The starting design is an antibody Fv that sits against the strands of its target, archaeal elongation factor 1-beta.

Target sequence: MGDVIVLIRVMPEDVGTDIEAIREEVKKRIPEGVRLRGLETKDIAFGLKAINVVVQMKDGAGGPDAVQQSFEKIPHVQSAEIMDMGLL

Starting design: VH: QVQLVQSGAEVKKPGASVKVSCETSGYTFTSYSYSWVRQAPGHGLEWMGWIGRNPDFTNYAQKLQGRVTMTTDTSTSTAYMELRSLRSDDTAVYYCARSQNFFTPFDYWGQGTLVTVSS VL: DIQMTQSPSSVSASVGDRVTITCRASQGIESFLAWFQHKPGKAPKLLIYAASNLQSGVPSRFSGSGSGTDFTLTISSLQPEDFATYYCQQAYDLTRTFGQGTRLEIK

In silico complex, binder last:
């Protein structure tokens, strides 16, 4: 059984949100057995930024959804969406 | 036969926009995502961005964010890349490429579209 | 960004030669590396994915090896149609960075 790799987009509430604080929360909320592969801040529009996160984990029940839901709980996060995922 | 056929060469002035099409055939269009890659004269390949199987999801190279838009049209099985506010250093051959998802290799490519930006 | 450095920048070789091209990543990318062949006026062609897997339809004289930061593309017996520019590409993180290319020319 191979690994699952997931691209998640984390959107802050507004342009004034402390992006570095959200980036640190993402790192802290990586569950046991999940590897953080990439973390990149993207300018979207009008000063608004997104945080794109790549995580990797063993294929199994509930892993990608649990990570996505954990990121949604980060203070000042508007949304966290799975943009794409695949098996390795 | 898997094919990706791109629109023809374009000559543009600085400040204009260009929209390159990538018409596909021989497979289920919506089962794949699409990346765009360009090559300026004398330079190597440069990844520009990706549009997902869900076209609401895109990921653009940071240097192009704000100037590039990638879209798809499922009714014509066509991917599009639009580059705005063109500069002379945007002169390049532009390629579309398919992949099953963001993390998989580019297994089939279009033939390339030369875009020349000159005064 | 993960930077990919290819070596050599160009190589001159004869039909039948064994040719080796290397690619070094600026950080560990495990095996998330692809090799492409590109000829002027043609689309790039995928040769190797996941560092060592031969793409369907690619001749077996092409092989890839490596993991981590150091990767190698080998052509065991060069054919006339193999004269091209070769690119590595990392697919590890949020970017898809290509090496600068290696031009393989006829001697």
């Amino acid at each position: 059984m191979g690994d699952v790799i997931v691209l998640i987009r984390v959107m802050p509430e507004d342009v004034g949100t402390d992006i570095e604080a959200i980036r640190e929360e993402v790192k802290k909320r990586i569950p046991e057995g999940v590897r953080l592969r990439g973390l990149e801040t993207k300018d979207i529009a009008f000063g608004l930024k997104a945080i794109n996160v790549v995580v990797q984990m063993k294929d199994g029940a509930g892993g990608p959804d649990a990570v996505q839901q954990s990121f949604e709980k980060i203070p000042h996060v508007q949304s966290a969406e799975i943009m794409d995922m695949g098996l390795l | 036969q898997v094919q990706l056929v791109q629109s023809g060469a374009e000559v543009k002035k600085p400040g204009a926009s260009v929209k390159v099409s990538c018409e596909t055939s021989g497979y289920t269009f919506t089962s794949y995502s699409y990346s765009w890659v360009r090559q300026a004269p004398g330079h190597g390949l440069e990844w520009m961005g990706w549009i997902g199987r869900n076209p609401d999801f895109t990921n653009y190279a940071q240097k192009l964010q704000g100037r590039v838009t990638m879209t798809t049209d499922t009714s014509t099985s066509t991917a599009y890349m639009e580059l705005r506010s063109l500069r002379s250093d945007d002169t390049a051959v532009y390629y579309c490429a398919r992949s099953q998802n963001f993390f998989t290799p580019f297994d089939y490519w279009g033939q390339g579209t030369l875009v020349t930006v000159s005064s | 960004d993960i930077q990919m450095t290819q070596s050599p920048s160009s190589v001159s070789a004869s039909v039948g030669d064994r040719v080796t091209i290397t690619c070094r990543a600026s950080q560990g990318i495990e095996s998330f590396l692809a090799w492409f062949q590109h000829k002027p006026g043609k689309a790039p062609k995928l040769l190797i994915y996941a560092a060592s897997n031969l793409q369907s339809g690619v001749p077996s004289r092409f092989s890839g090896s490596g993991s981590g930061t150091d990767f190698t593309l080998t052509i065991s017996s060069l054919q006339p149609e193999d004269f091209a520019t070769y690119y590595c590409q990392q697919a590890y993180d949020l970017t898809r960075t290509f090496g600068q290319g290696t031009r393989l020319e006829i001697k």

Numbering runs sequentially along each chain. Binder residues are marked heavy or light, and unmarked residues belong to the target. All structures and outcomes here are computed, not measured.

Heavy F103 rests on a hydrophobic patch of I5, V6, L7 and V54. Nearby, D84 forms a salt bridge with heavy R53, touches heavy W50 and hydrogen-bonds to the backbone of heavy F102. Heavy F57 lies against M83, while heavy N59 and heavy Y60 hydrogen-bond to K42. Light F32 and light Y92 meet R37, and light E30 pairs with R35.

## Mutant 1

Should we expect binding to change with heavy N to E at position 59, F to E at 102 and F to I at 103, plus light Y to A at 92? Yes, it is predicted to worsen. Three aromatic rings go, including those against the hydrophobic patch and R37. Lost packing is a plausible cause, but the mutant has no reliable pose to inspect.

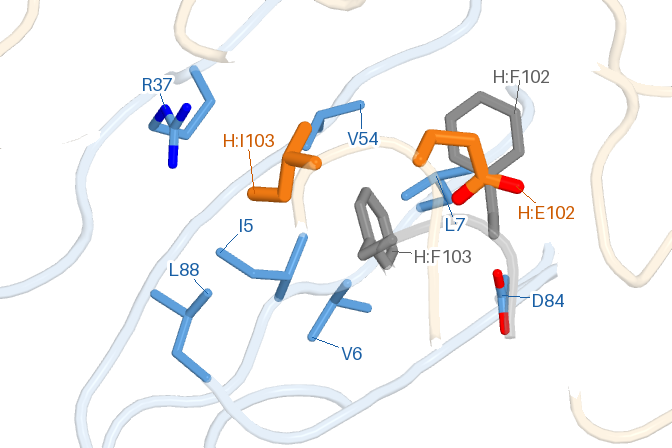
Heavy F to I at 103 and F to E at 102 near I5, L7 and D84, with old side chains gray, new ones orange and target residues blue. Only one of the repeated predictions is pictured each time, with dashes for its possible hydrogen bonds; only those that persist from model to model count as bonds in the text.

## Mutant 2

Do heavy R to Q at position 53 and N to V at 101, with light Y to I at 92, weaken or strengthen the association? They weaken it greatly in the prediction. Neutral glutamine cannot keep the salt bridge to D84, and isoleucine offers R37 no flat ring. Either loss could matter, though the new contacts are uncertain.

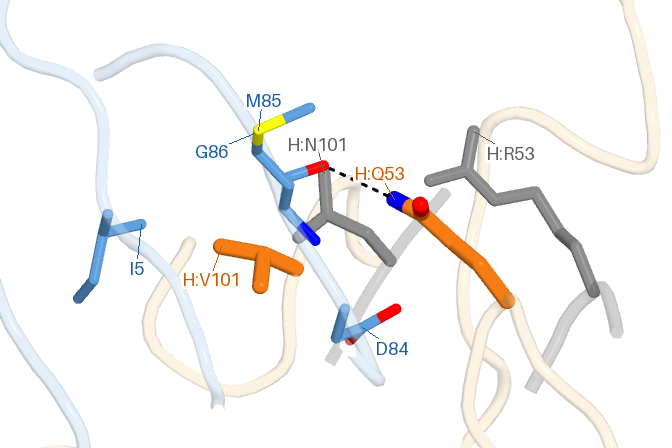
Heavy N to V at 101 and R to Q at 53, with D84, M85 and G86.

## Mutant 3

Suppose we introduce heavy F to L at position 57 and N to D at 101, plus light E to Q at 30: what happens? Predicted binding weakens. The mutant cannot be placed with confidence, but it gives up the charge that pairs with R35 and adds an acid where D84 might repel it.

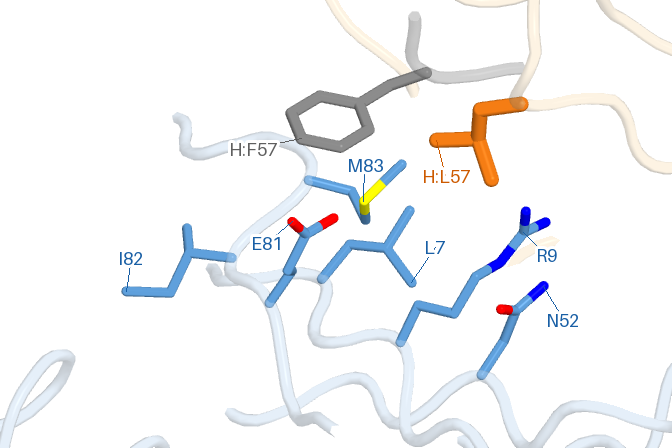
Heavy F to L at 57, with L7, R9 and M83.

## Mutant 4

Would heavy F to D at position 102 outcompete the parent, the best design so far? No, it is predicted to lose. The parent's hydrogen bond to D84 uses backbone atoms that aspartate also has. Although the new pose is unclear, this points to the side chain, perhaps a missing ring or an acid too near D84.

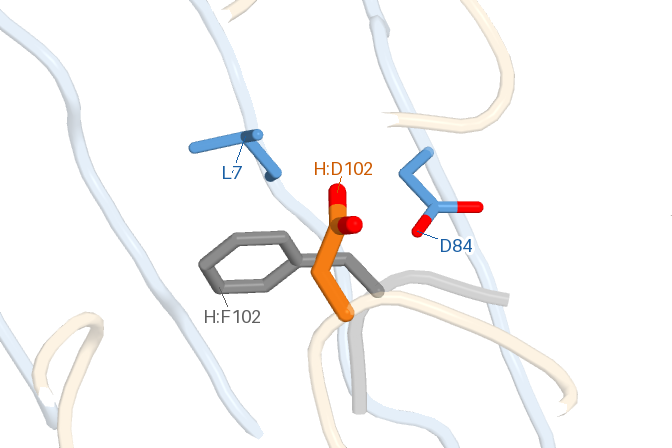
Heavy F to D at 102, with L7 and D84.

## Mutant 5

Is affinity gained or lost with heavy N to T at position 101 and F to K at 103, plus light F to Q at 32 and Y to T at 92? Much predicted affinity is lost. Polar or charged groups replace rings that cover the hydrophobic patch, R37 and L88. Burying lysine would be costly, but no dependable structure shows where it goes.

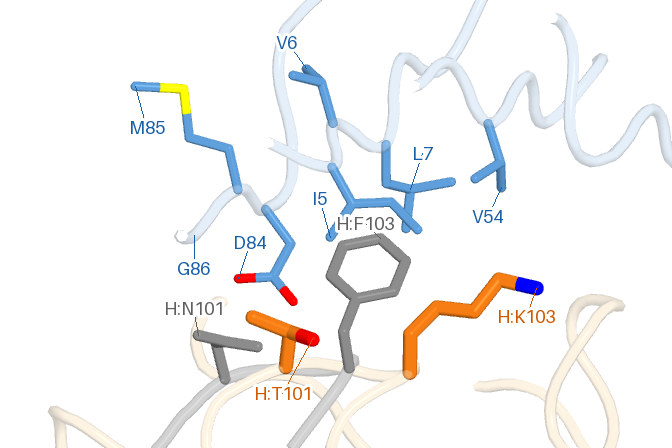
Heavy F to K at 103 and N to T at 101, with I5, L7 and D84.

## Mutant 6

Should we expect heavy F to L at position 57 and F to S at 103, with light Y to P at 92, to leave binding intact? No, computed binding is far worse. The pose is unresolved, but serine seems too small and polar for the hydrophobic patch, and proline may distort the backbone that holds R37.

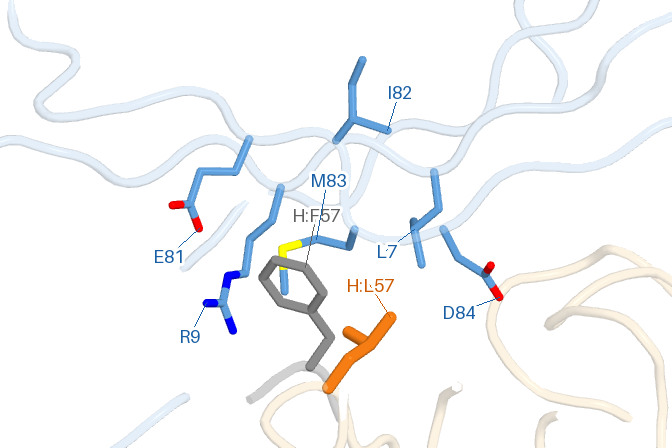
Heavy F to L at 57, with L7, E81 and M83.

## Mutant 7

Does light E to G at position 30 weaken or strengthen the association? It weakens the modelled association. Glycine cannot form the salt bridge to R35 and may also loosen the loop. Without a trustworthy pose, both explanations stay open.

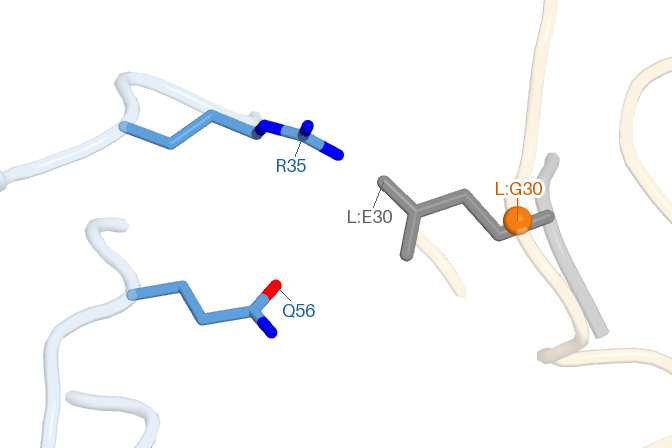
Light E to G at 30, with R35 and Q56.

## Mutant 8

Suppose we make heavy R to K at position 53 and P to N at 55, plus light D to L at 93: how does binding respond? It is predicted to improve, and this mutant becomes the parent.

Where aspartate only grazes R37, light L93 settles against R37 and G38, plausibly because leucine suits the arginine's hydrocarbon stem and the open space over glycine. Heavy K53 only brushes D84 here, and heavy position 55 makes no lasting contact before or after. The leucine is a tempting explanation, but it is not tested alone.

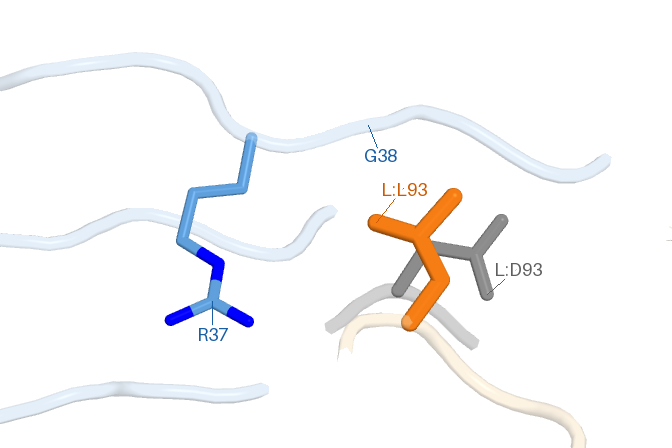
Light D to L at 93, with R37 and G38.

## Mutant 9

Would a mutant with heavy F to L at position 57 and F to R at 102, plus light F to L at 32, outcompete the parent? No, it is predicted to lose badly. Heavy L57 keeps L7 but loses R9, N52 and M83, while light L32 keeps L88 but loses I5 and R37. Heavy R102 drops the backbone bond to D84. New polar contacts, including a salt bridge from heavy D56 to R9, apparently cannot compensate.

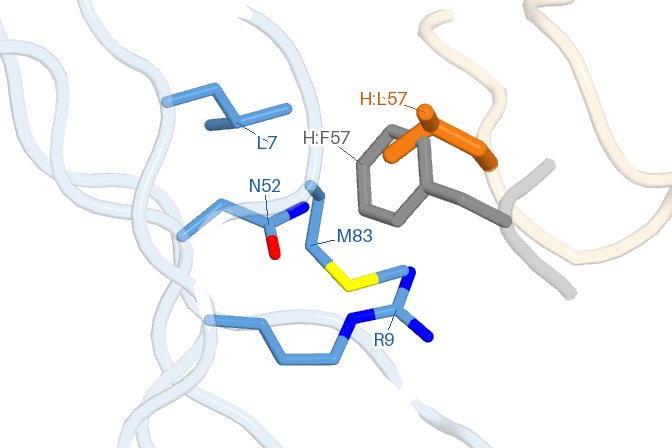
Heavy F to L at 57, with L7, R9, N52 and M83.

## Mutant 10

Does heavy N to Y at position 101 gain or lose affinity? It makes a large predicted gain and is carried forward. Asparagine hardly reaches D84, M85 and G86, whereas the broad tyrosine ring lies along them. Heavy F102 also gains contact with I5, V6 and L7, although heavy F103 leaves V54. The benefit may therefore come partly from reseating the loop.

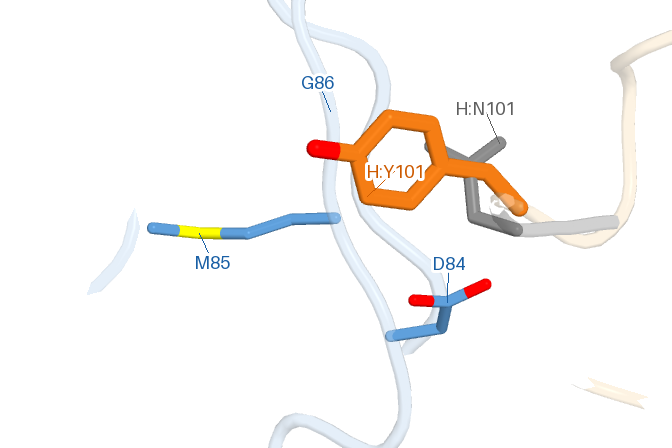
Heavy N to Y at 101, with D84, M85 and G86.

## Mutant 11

Should we expect heavy N to I at position 54 to change binding? No, predicted binding is about the same, and the parent stays. Isoleucine makes nonpolar contact with M83, which asparagine only skims. However, heavy D56 loses a backbone bond to R9 and heavy F102 leaves V6, possibly cancelling the gain.

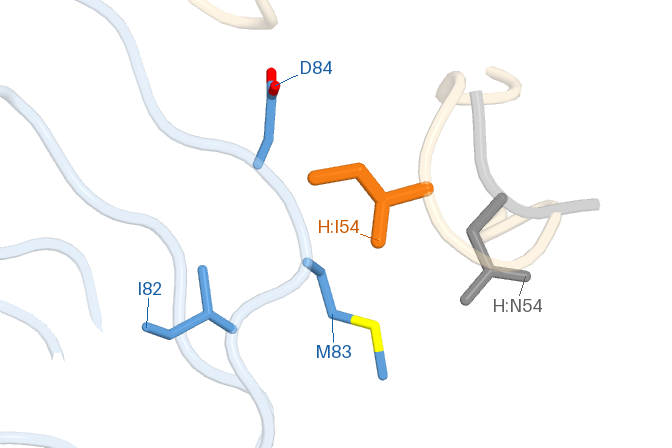
Heavy N to I at 54, with I82, M83 and D84.

## Mutant 12

Do heavy N to I at position 54, N to D at 59 and Y to S at 101, with light A to S at 91, weaken or strengthen the association? They strengthen it in the prediction, and all four enter the parent.

Heavy N59 scarcely meets E40 and K42 in the outgoing parent. Heavy D59 forms salt bridges with R9 and K42 and a hydrogen bond to N52, and those positive neighbors may offset its closeness to the acidic E40. Heavy S101 trades the ring's packing for a hydrogen bond to the M85 backbone. Heavy I54 rests on M83 and D84, while light position 91 remains without steady contact. The new charge pairing is a plausible contributor, though it is not isolated.

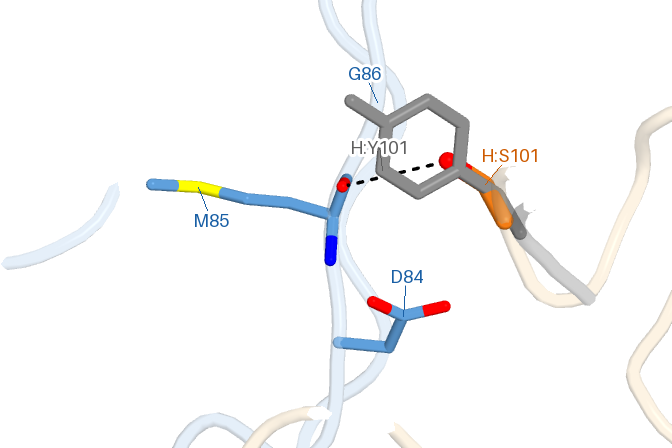
Heavy Y to S at 101, with D84, M85 and G86.

## Mutant 13

Suppose we introduce heavy I to Y at position 54 and T to L at 58, plus light S to W at 91 and L to R at 93: what follows? Predicted binding falls sharply. Heavy Y54 still meets M83 and D84, but R9 loses both its backbone bond from heavy position 58 and its salt bridge with heavy D59. Light R93 gives up leucine's close fit against R37, G38, E40 and V54, perhaps repelled by R37. The bulky light W91 adds only a glancing contact.

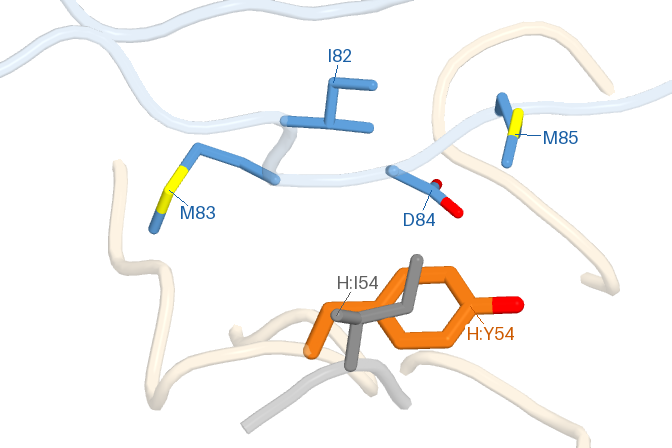
Heavy I to Y at 54, with I82, M83 and D84.

## Mutant 14

Would heavy I to N at position 54 outcompete the parent? Plausibly not: they are evenly matched in the prediction, so isoleucine stays. Contact with M83 and D84 disappears at little cost, suggesting that the gain in mutant 12 comes from its other mutations.

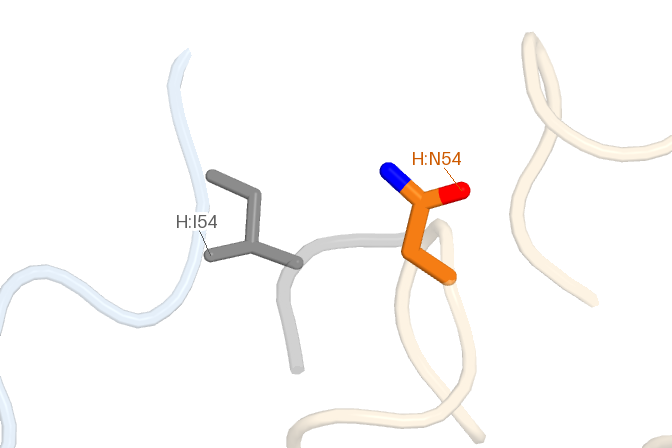
Heavy I to N at 54, with the old binder laid onto the new pose and no target residue close enough to draw.

## Mutant 15

Is affinity gained or lost with heavy K to P at position 53? Neither: predicted affinity is about the same, and lysine stays. In this parent, heavy K53 forms a salt bridge with D84, whereas proline simply leans against it. Heavy I54 also loses touch with D84, and heavy Q62 with D43. That salt bridge appears dispensable here.

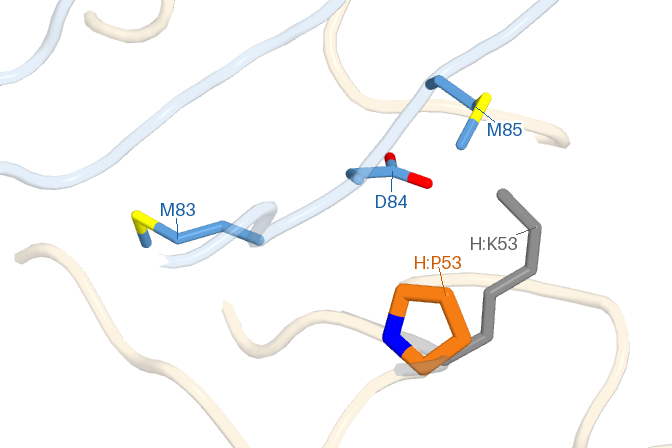
Heavy K to P at 53, with M83, D84 and M85.

## What the target wants

The best design is mutant 12, predicted to bind far better than the start. It differs by heavy K53, I54, N55, D59 and S101, and by light S91 and L93.

Final design: VH: QVQLVQSGAEVKKPGASVKVSCETSGYTFTSYSYSWVRQAPGHGLEWMGWIGKINDFTDYAQKLQGRVTMTTDTSTSTAYMELRSLRSDDTAVYYCARSQSFFTPFDYWGQGTLVTVSS VL: DIQMTQSPSSVSASVGDRVTITCRASQGIESFLAWFQHKPGKAPKLLIYAASNLQSGVPSRFSGSGSGTDFTLTISSLQPEDFATYYCQQSYLLTRTFGQGTRLEIK

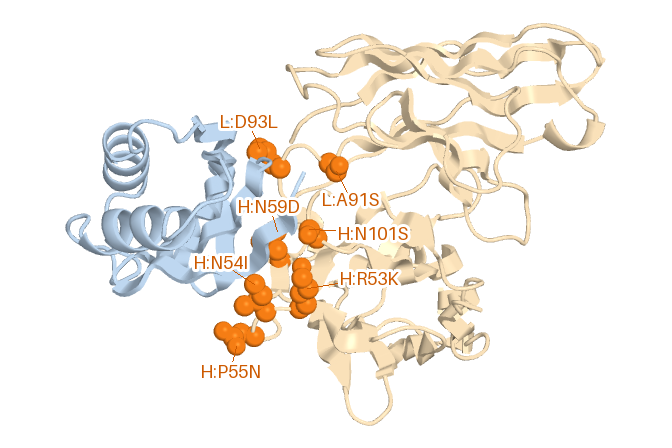
The final complex, with the target pale blue, the binder pale orange and side chains that differ from the start as orange spheres.

The predictions favor aromatic cover over the target's strands. Heavy F102 ends up on I5, V6, L7 and V54, heavy F103 on I5, G86 and L88, and heavy F57 on E81 and M83. Around R37 they favor light F32, light Y92 and the nonpolar light L93, although most of this evidence comes from combined mutations.

Beside this packing, the favored design has acids facing the target's basic residues: light E30 at R35, and heavy D59 at R9 and K42. Heavy position 101 does well when it engages the strand around M85. Tyrosine there gives the only gain traced to a single mutation, and a hydrogen-bonding serine serves in combination.

Heavy position 53 tolerates lysine or proline, and heavy position 54 isoleucine or asparagine. The predictions disfavor an acid at heavy position 102, glycine at light position 30, and combinations that replace the interface phenylalanines or light Y92 with smaller or charged side chains.